The target is fluorescence recovery protein, which helps cyanobacteria switch off photoprotection. The site is a mostly helical surface mixing charged and nonpolar side chains, and the binder is a nanobody, numbered sequentially along its chain. All structures and binding outcomes here come from computation, and none from measurement.

Target: MVESALITWSDDEQAIAEEAFSCAYARAVQTVISTVRREADSINNAQSLWRLHDYLSTQRHVMEGRFDFRLEGILFVFASLVKENLLDLQELDGLDADKLAKIKAMSRF

Starting nanobody, the first lead: QVQLVESGGGLVQPGGSLRLSCAASGSIGKVIISGWYRQAPGKQRELVAHISRRGITDYADSVKGRFTISRDNAKNTVYLQMNSLKPEDTAVYYCNEYTLVRLPSGGKTVRGNDSWGQGTQVTVSS

Structure prediction before any mutation:
């Protein structure tokens, strides 16, 4: 992906990207919170307790790796978010068509 | 700092409707996420809905299809239209607003300027 380091972002595009990233992050966090609350109600032994711990440890690691807002890599981040259903491509409306096409193409892989 | 003033709470019968308002003053930054949370007796505060400045919305599963969050950017006001209210919607509803700030080192964006309203009671009873 030779061109990703040379892609330019207008101020308006950066604001759209930051907002969409933030919404996807909030969505991901809320999913984790909902899961923790549900699983906590079901804890009745050591196995279920440590299963919740393992879930949180995994989610923290996944989220720290996925949610990295740096513009030189942000198209790949958005493609990952679209692939994982944490972001709808329509929520990026306002980016130029070339960026949207690249995100859509990358989200298949 | 940002001050949030909530209004519109009250007592309604099941199936009724209410519209909550949250007026904000002193907004800072380009990216603002506004939301409504609620806390029922004996429960923890939970998200009801979020809205971005551009109008990107998210809803808790329990309110999807019944509640609508919206905003009027000219008035700096966020609304929560609550329809088909149920007794389990009874709670204190809190308005929240935060901005996003990019760290000087790059990469990471963090939550800043986190503000909460004082809450407005919504009671749904027969």
């Amino acid at each position: 992906m030779v061109e990703s380091a040379l892609i330019t972002w207008s101020d308006d595009e950066q604001a759209i990207a930051e907002e969409a990233f933030s919404c996807a992050y909030a969505r991901a966090v809320q999913t984790v919170i909902s899961t923790v609350r549900r699983e906590a109600d079901s804890i009745n032994n050591a196995q279920s307790l440590w299963r919740l711990h393992d879930y949180l440890s995994t989610q923290r690691h996944v989220m720290e790796g996925r949610f990295d807002f740096r513009l030189e890599g942000i198209l790949f981040v958005f493609a990952s978010l679209v692939k994982e259903n944490l972001l709808d491509l329509q929520e990026l409306d306002g980016l130029d068509a070339d960026k949207l096409a690249k995100i859509k193409a990358m989200s298949r892989f | 700092q940002v001050q949030l003033v909530e209004s519109g709470g009250g007592l309604v019968q099941p199936g009724g409707s209410l519209r909550l308002s949250c007026a904000a003053s002193g907004s800072i930054g380009k990216v603002i996420i506004s939301g409504w949370y609620r806390q029922a007796p004996g429960k923890q505060r939970e998200l009801v809905a979020h809205i971005s400045r551009r109008g990107i919305t998210d809803y808790a599963d329990s309110v999807k299809g019944r509640f609508t969050i919206s905003r009027d950017n000219a008035k700096n006001t966020v609304y929560l239209q609550m329809n088909s209210l149920k007794p389990e919607d009874t709670a204190v509803y809190y308005c929240n607003e935060y901005t996003l700030v990019r760290l000087p080192s790059g990469g990471k964006t963090v939550r800043g300027n986190d503000s909460w309203g004082q809450g407005t009671q919504v009671t749904v009873s027969s």

In each round, replacements are made in the current lead and the variant is compared with it.

True or false: with S52->P + L100->F, the nanobody is predicted to bind less well than the current lead.

Result: True, far less well. In the lead, S52 in CDR2 hydrogen-bonds to target E19, and L100 in CDR3 rests on target S22. The variant cannot be placed reliably. Proline lacks serine's hydroxyl and phenylalanine needs more room, so either could be responsible.

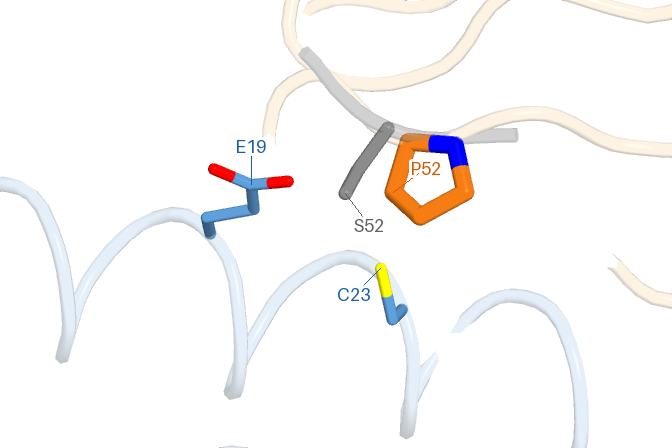
S52->P near target E19 and C23, with the old side chain gray, the new one orange and target residues blue. The close-ups each come from a single predicted structure, whose polar contacts are dashed; the discussion ignores those that don't recur across predictions.

Does the V31->G + I56->P variant hold the target more tightly in the model?

Result: Seemingly not; its grip loosens greatly, leaving its position uncertain. V31 in CDR1 has no lasting target contact, while I56 in CDR2 lies against target C23 and E91. Glycine may slacken one loop, or proline distort the other.

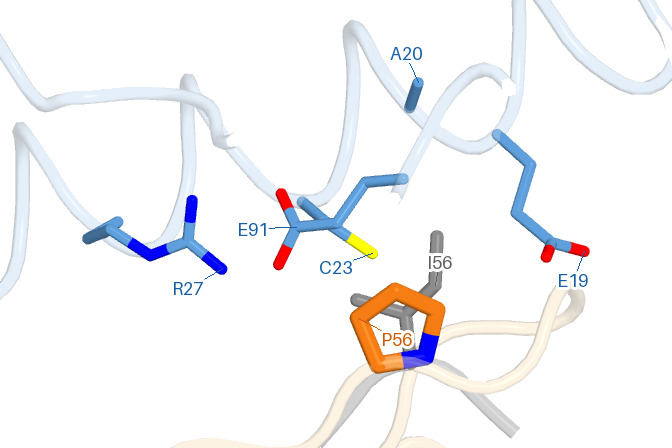
I56->P, overlaid on the lead's pose, near target C23 and E91.

What is the expected affinity change for R54->F?

Result: A large decrease, with no dependable binding pose. R54 in CDR2 lies along target I16 and E19, and hydrogen-bonds to the target backbone at E91 and D93. A phenyl ring cannot donate those bonds and probably suits this acidic patch poorly.

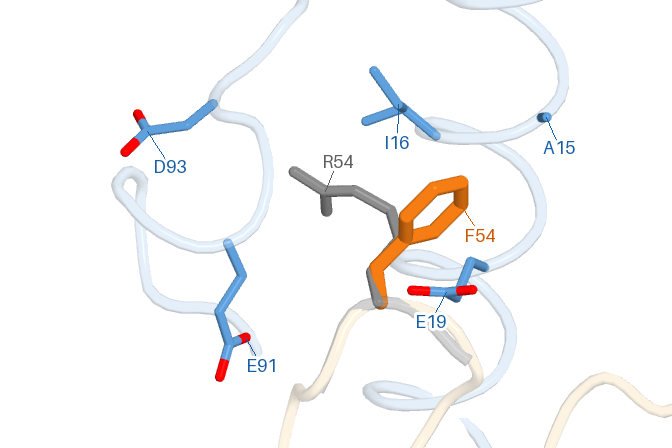
R54->F, overlaid on the lead's pose, near target I16, E19, E91 and D93.

Suppose D58->E were present. Would the nanobody be a poorer predicted binder?

Result: Yes, much poorer. D58 in CDR2 forms a salt bridge with target R27, whereas the variant finds no convincing fit. Glutamate keeps the charge but reaches one carbon farther, suggesting that this pairing depends on length.

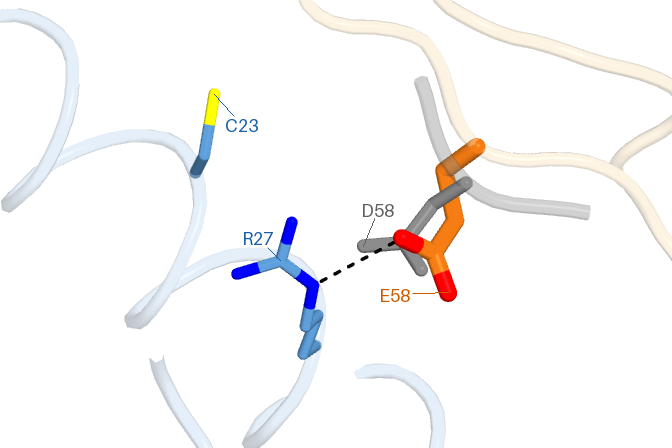
D58->E beside target C23 and R27.

Which direction does predicted affinity move with I56->N + Y98->K?

Result: Sharply downward, and the docking becomes unreliable. Polar asparagine replaces the nonpolar surface that I56 sets against target C23 and E91. Lysine puts a charge in CDR3 where Y98 grazes target A26. Their effects cannot be separated.

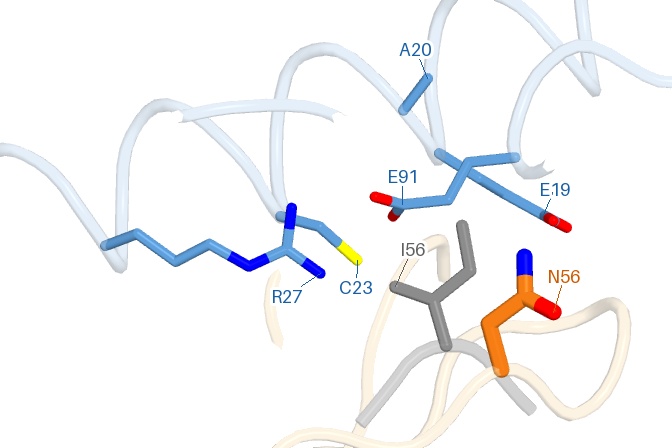
I56->N near target C23, R27 and E91.

True or false: with G107->W, modelled binding falls below the current lead's.

Result: False; it stays about the same, and the lead stands. G107 in CDR3 makes a backbone-to-backbone hydrogen bond with target F69. Tryptophan only brushes target D68 and F69, so its bulk seems tolerated without being put to use.

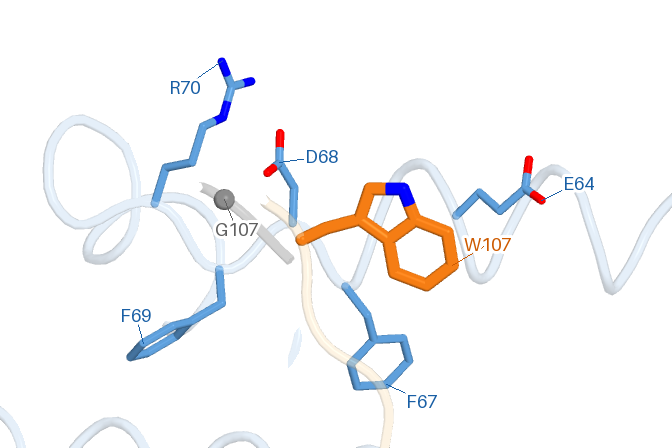
G107->W beside target D68, F69 and R70.

Is the I33->T variant predicted to hold on more tightly?

Result: Seemingly not; its grip weakens greatly, and no clear pose emerges. I33 in CDR1 sits against target S22 and C23. Threonine brings a hydroxyl to a spot that probably prefers hydrocarbon.

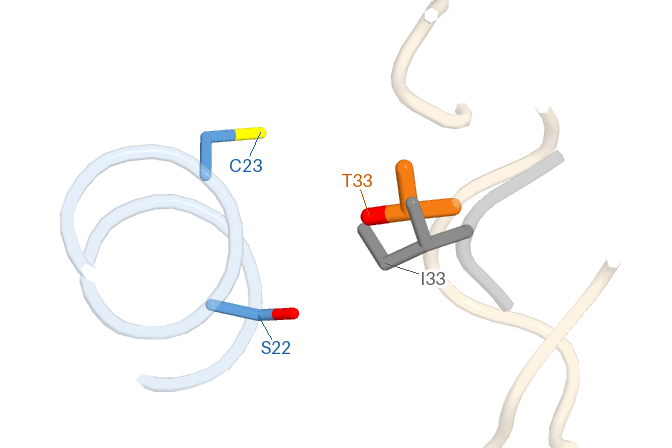
I33->T against target S22 and C23.

What affinity change is expected for S52->I + D58->E?

Result: A steep decrease, without a trustworthy pose. Isoleucine cannot reproduce S52's hydrogen bond to target E19, and glutamate lengthens the partner of target R27. D58->E alone already fares this badly, so the round reveals little about position 52.

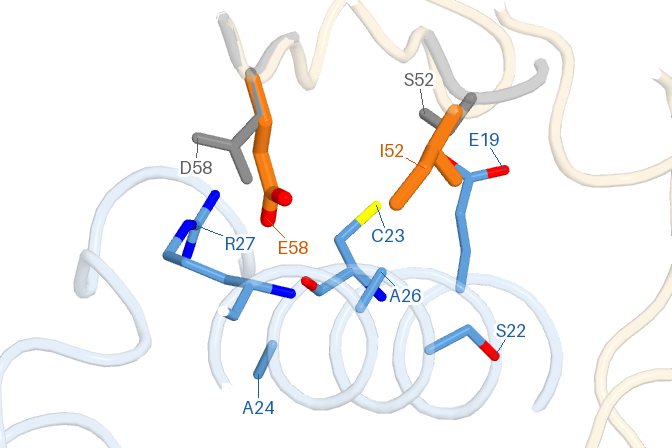
S52->I + D58->E, overlaid on the lead's pose, near target E19 and R27.

Suppose K30->R were present. Would predicted binding be poorer?

Result: No, about as good as before, so the lead is unchanged. K30 in CDR1 has no persistent target contact, while arginine forms a salt bridge with target E18. CDR3's R102 already pairs with E18 in the lead, which may be why this adds little.

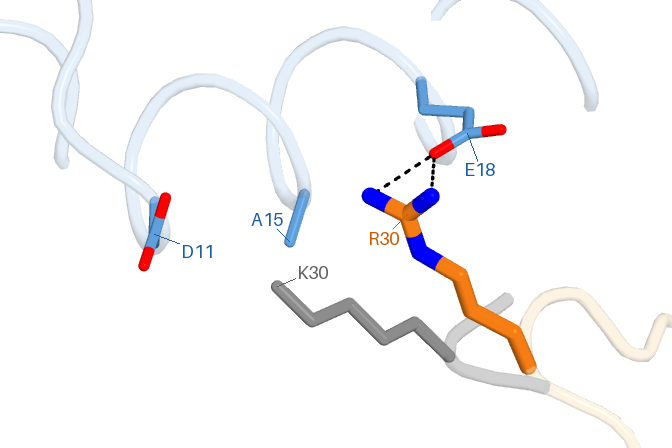
K30->R near target D11, A15 and E18.

Which way does computed affinity move with G107->V?

Result: Strongly upward, and this becomes the current lead. Glycine's backbone bond to target F69 gives way to light touches on target D68, F69 and R70. Elsewhere, binder I32 gains packing on target S22, R53 a backbone hydrogen bond to target E19, and Y98 packing on target Y25, while L100 leaves S22. Valine's own contacts hardly explain the gain; it may reshape the loop and reseat the nanobody.

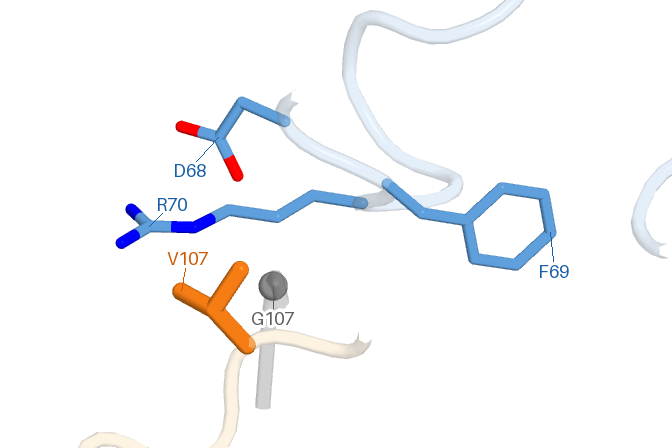
G107->V beside target D68, F69 and R70.

True or false: L103->R + K108->L leaves the nanobody a weaker predicted binder than the current lead.

Result: False; it binds about as well, and neither replacement is kept. In CDR3, position 103 makes no steady target contact with either side chain. Leucine at 108 gives up lysine's salt bridge with target E18 but still lies against target F69, which may suffice here. Binder Y98 loses contact with target Y25.

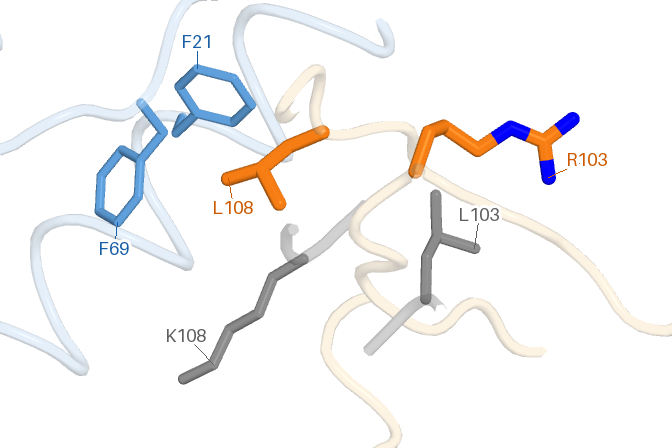
L103->R + K108->L, with the old binder overlaid on the new pose, near target F21 and F69.

Does S105->D + K108->L tighten the modelled hold?

Result: Seemingly not; the grip stays similar and the lead remains. In CDR3, S105 has no regular target contact, and aspartate only skims target R70. L108 again gives up the E18 bridge, packing on target F21 and F69. Binder L100 and T109 gain contacts with target F21 and Y25 respectively, perhaps offsetting losses at binder R53 and Y98.

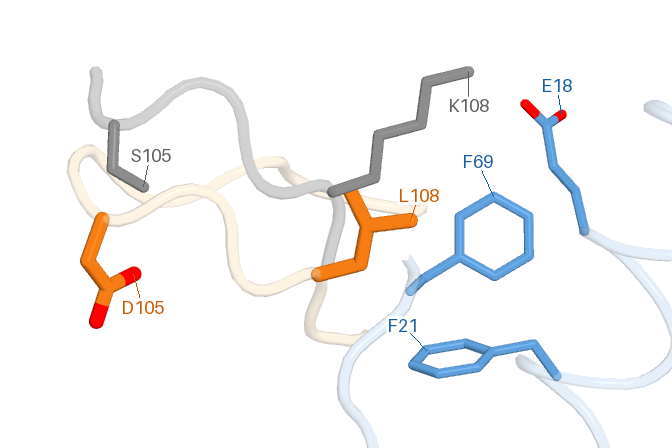
S105->D + K108->L, with target E18, F21 and F69.

What is the expected affinity change for I32->V + S52->D?

Result: A large decrease, with the placement in doubt. Valine shortens I32, which lies across target E18, E19 and S22 from CDR1. Aspartate sets a negative charge where S52 bonds to the acidic E19. Repulsion is plausible, but neither replacement is tested alone.

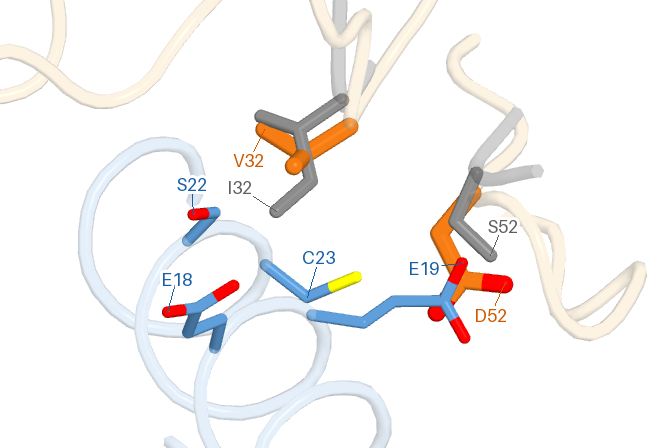
I32->V + S52->D, overlaid on the lead's pose, near target E18, E19 and S22.

Suppose I33->V were present. Would the model show a poorer binder?

Result: No, a better one, which becomes the current lead. Valine keeps isoleucine's packing on target S22 and C23. Binder H50 now meets target A26, and K108 gains a backbone-to-backbone hydrogen bond with target F69. Valine resembles threonine in shape, so the position seems to favor a compact side chain provided it is nonpolar.

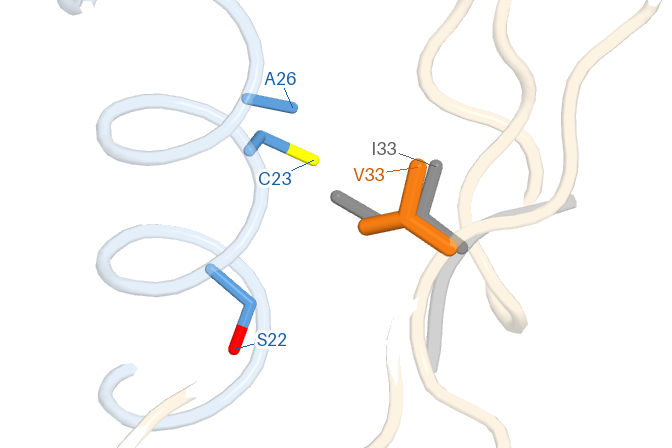
I33->V near target S22, C23 and A26.

Which direction does predicted affinity take with V107->G?

Result: Far downward, with no settled pose. In this lead, V107 rests against target D68 and R70. Glycine removes that side chain and may leave CDR3 too mobile without other support.

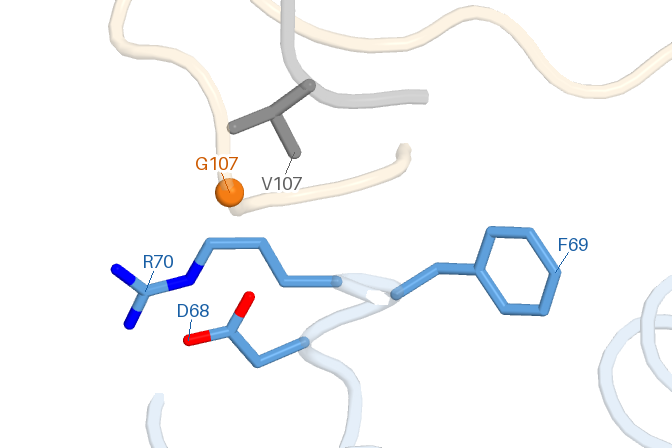
V107->G beside target D68, F69 and R70.

True or false: with K108->L, the nanobody is expected to bind less well than the current lead.

Result: True, much less well, and it cannot be docked with confidence. Here K108 bridges to target E18, and both packs on and backbone-bonds to target F69. Leucine removes the charge, yet is tolerated in the earlier pairs. Those have different companion replacements and I33, so the cost appears to depend on context.

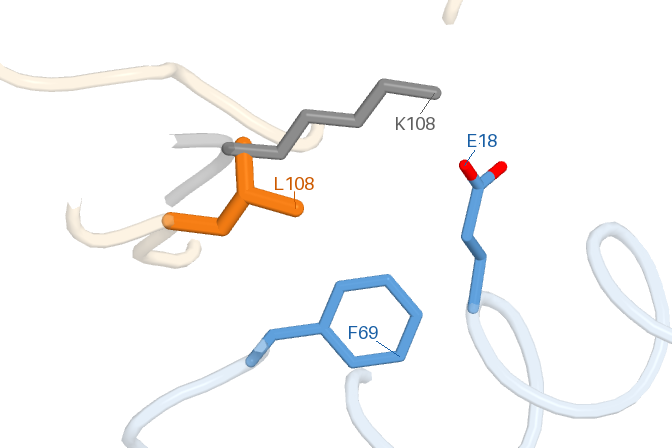
K108->L near target E18 and F69.

Is the S105->D + V107->G variant predicted to grip more tightly?

Result: Seemingly yes, and it becomes the current lead. Where S105 has no stable contact, D105 forms a salt bridge with target R70. G107 only grazes target D68, F69 and R70, relinquishing valine's packing, while binder T109 gains a hydrogen bond to the backbone of target F67. Since V107->G alone does badly, aspartate makes the difference. It may anchor the loop, with glycine letting it reach R70, which it only skims in the earlier variant carrying V107.

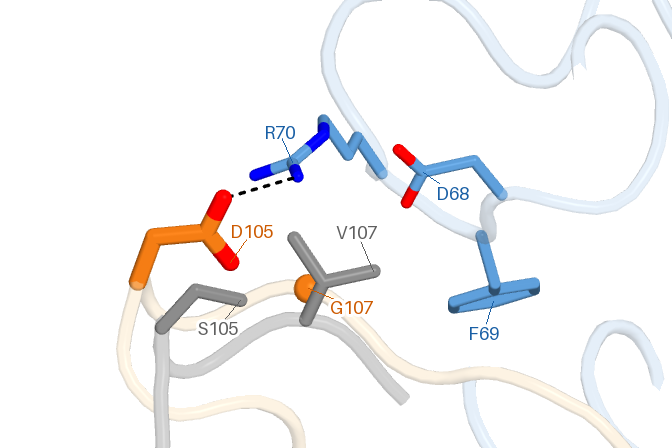
S105->D + V107->G beside target D68, F69 and R70.

This is the best design overall, predicted to bind far better than the start, with a confidently modelled interface. It carries I33->V + S105->D, with position 107 back to glycine.

Final nanobody: QVQLVESGGGLVQPGGSLRLSCAASGSIGKVIVSGWYRQAPGKQRELVAHISRRGITDYADSVKGRFTISRDNAKNTVYLQMNSLKPEDTAVYYCNEYTLVRLPDGGKTVRGNDSWGQGTQVTVSS

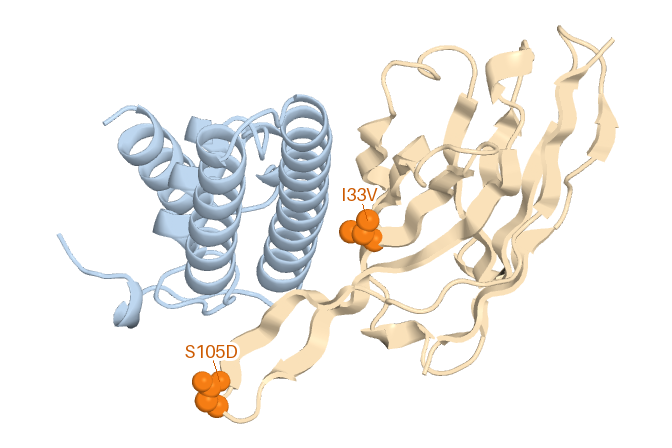
The whole final complex, target pale blue and binder pale orange, with side chains that differ from the start as orange spheres.

So what does this target want from a binder?

Along its helical face, the predictions favor compact, nonpolar valine at binder position 33, against target S22 and C23. They favor keeping CDR2 intact: S52, R53 and R54 around target E19, I56 against target C23 and E91, and short, acidic D58 opposite target R27. Binder I32, Y98 and V110 add packing along the helix, though their individual worth is untested.

At the target loop from F67 to R70, the predictions favor a supported CDR3, either through valine at 107 or, better, through D105 pairing with target R70 alongside G107. Binder K108 links target E18 and F69.

They disfavor threonine at 33, phenylalanine at 54, glutamate at 58, and glycine at 107 without D105. Replacing K108 is risky, as is altering 52 or 56, although those two positions are only tested alongside other replacements.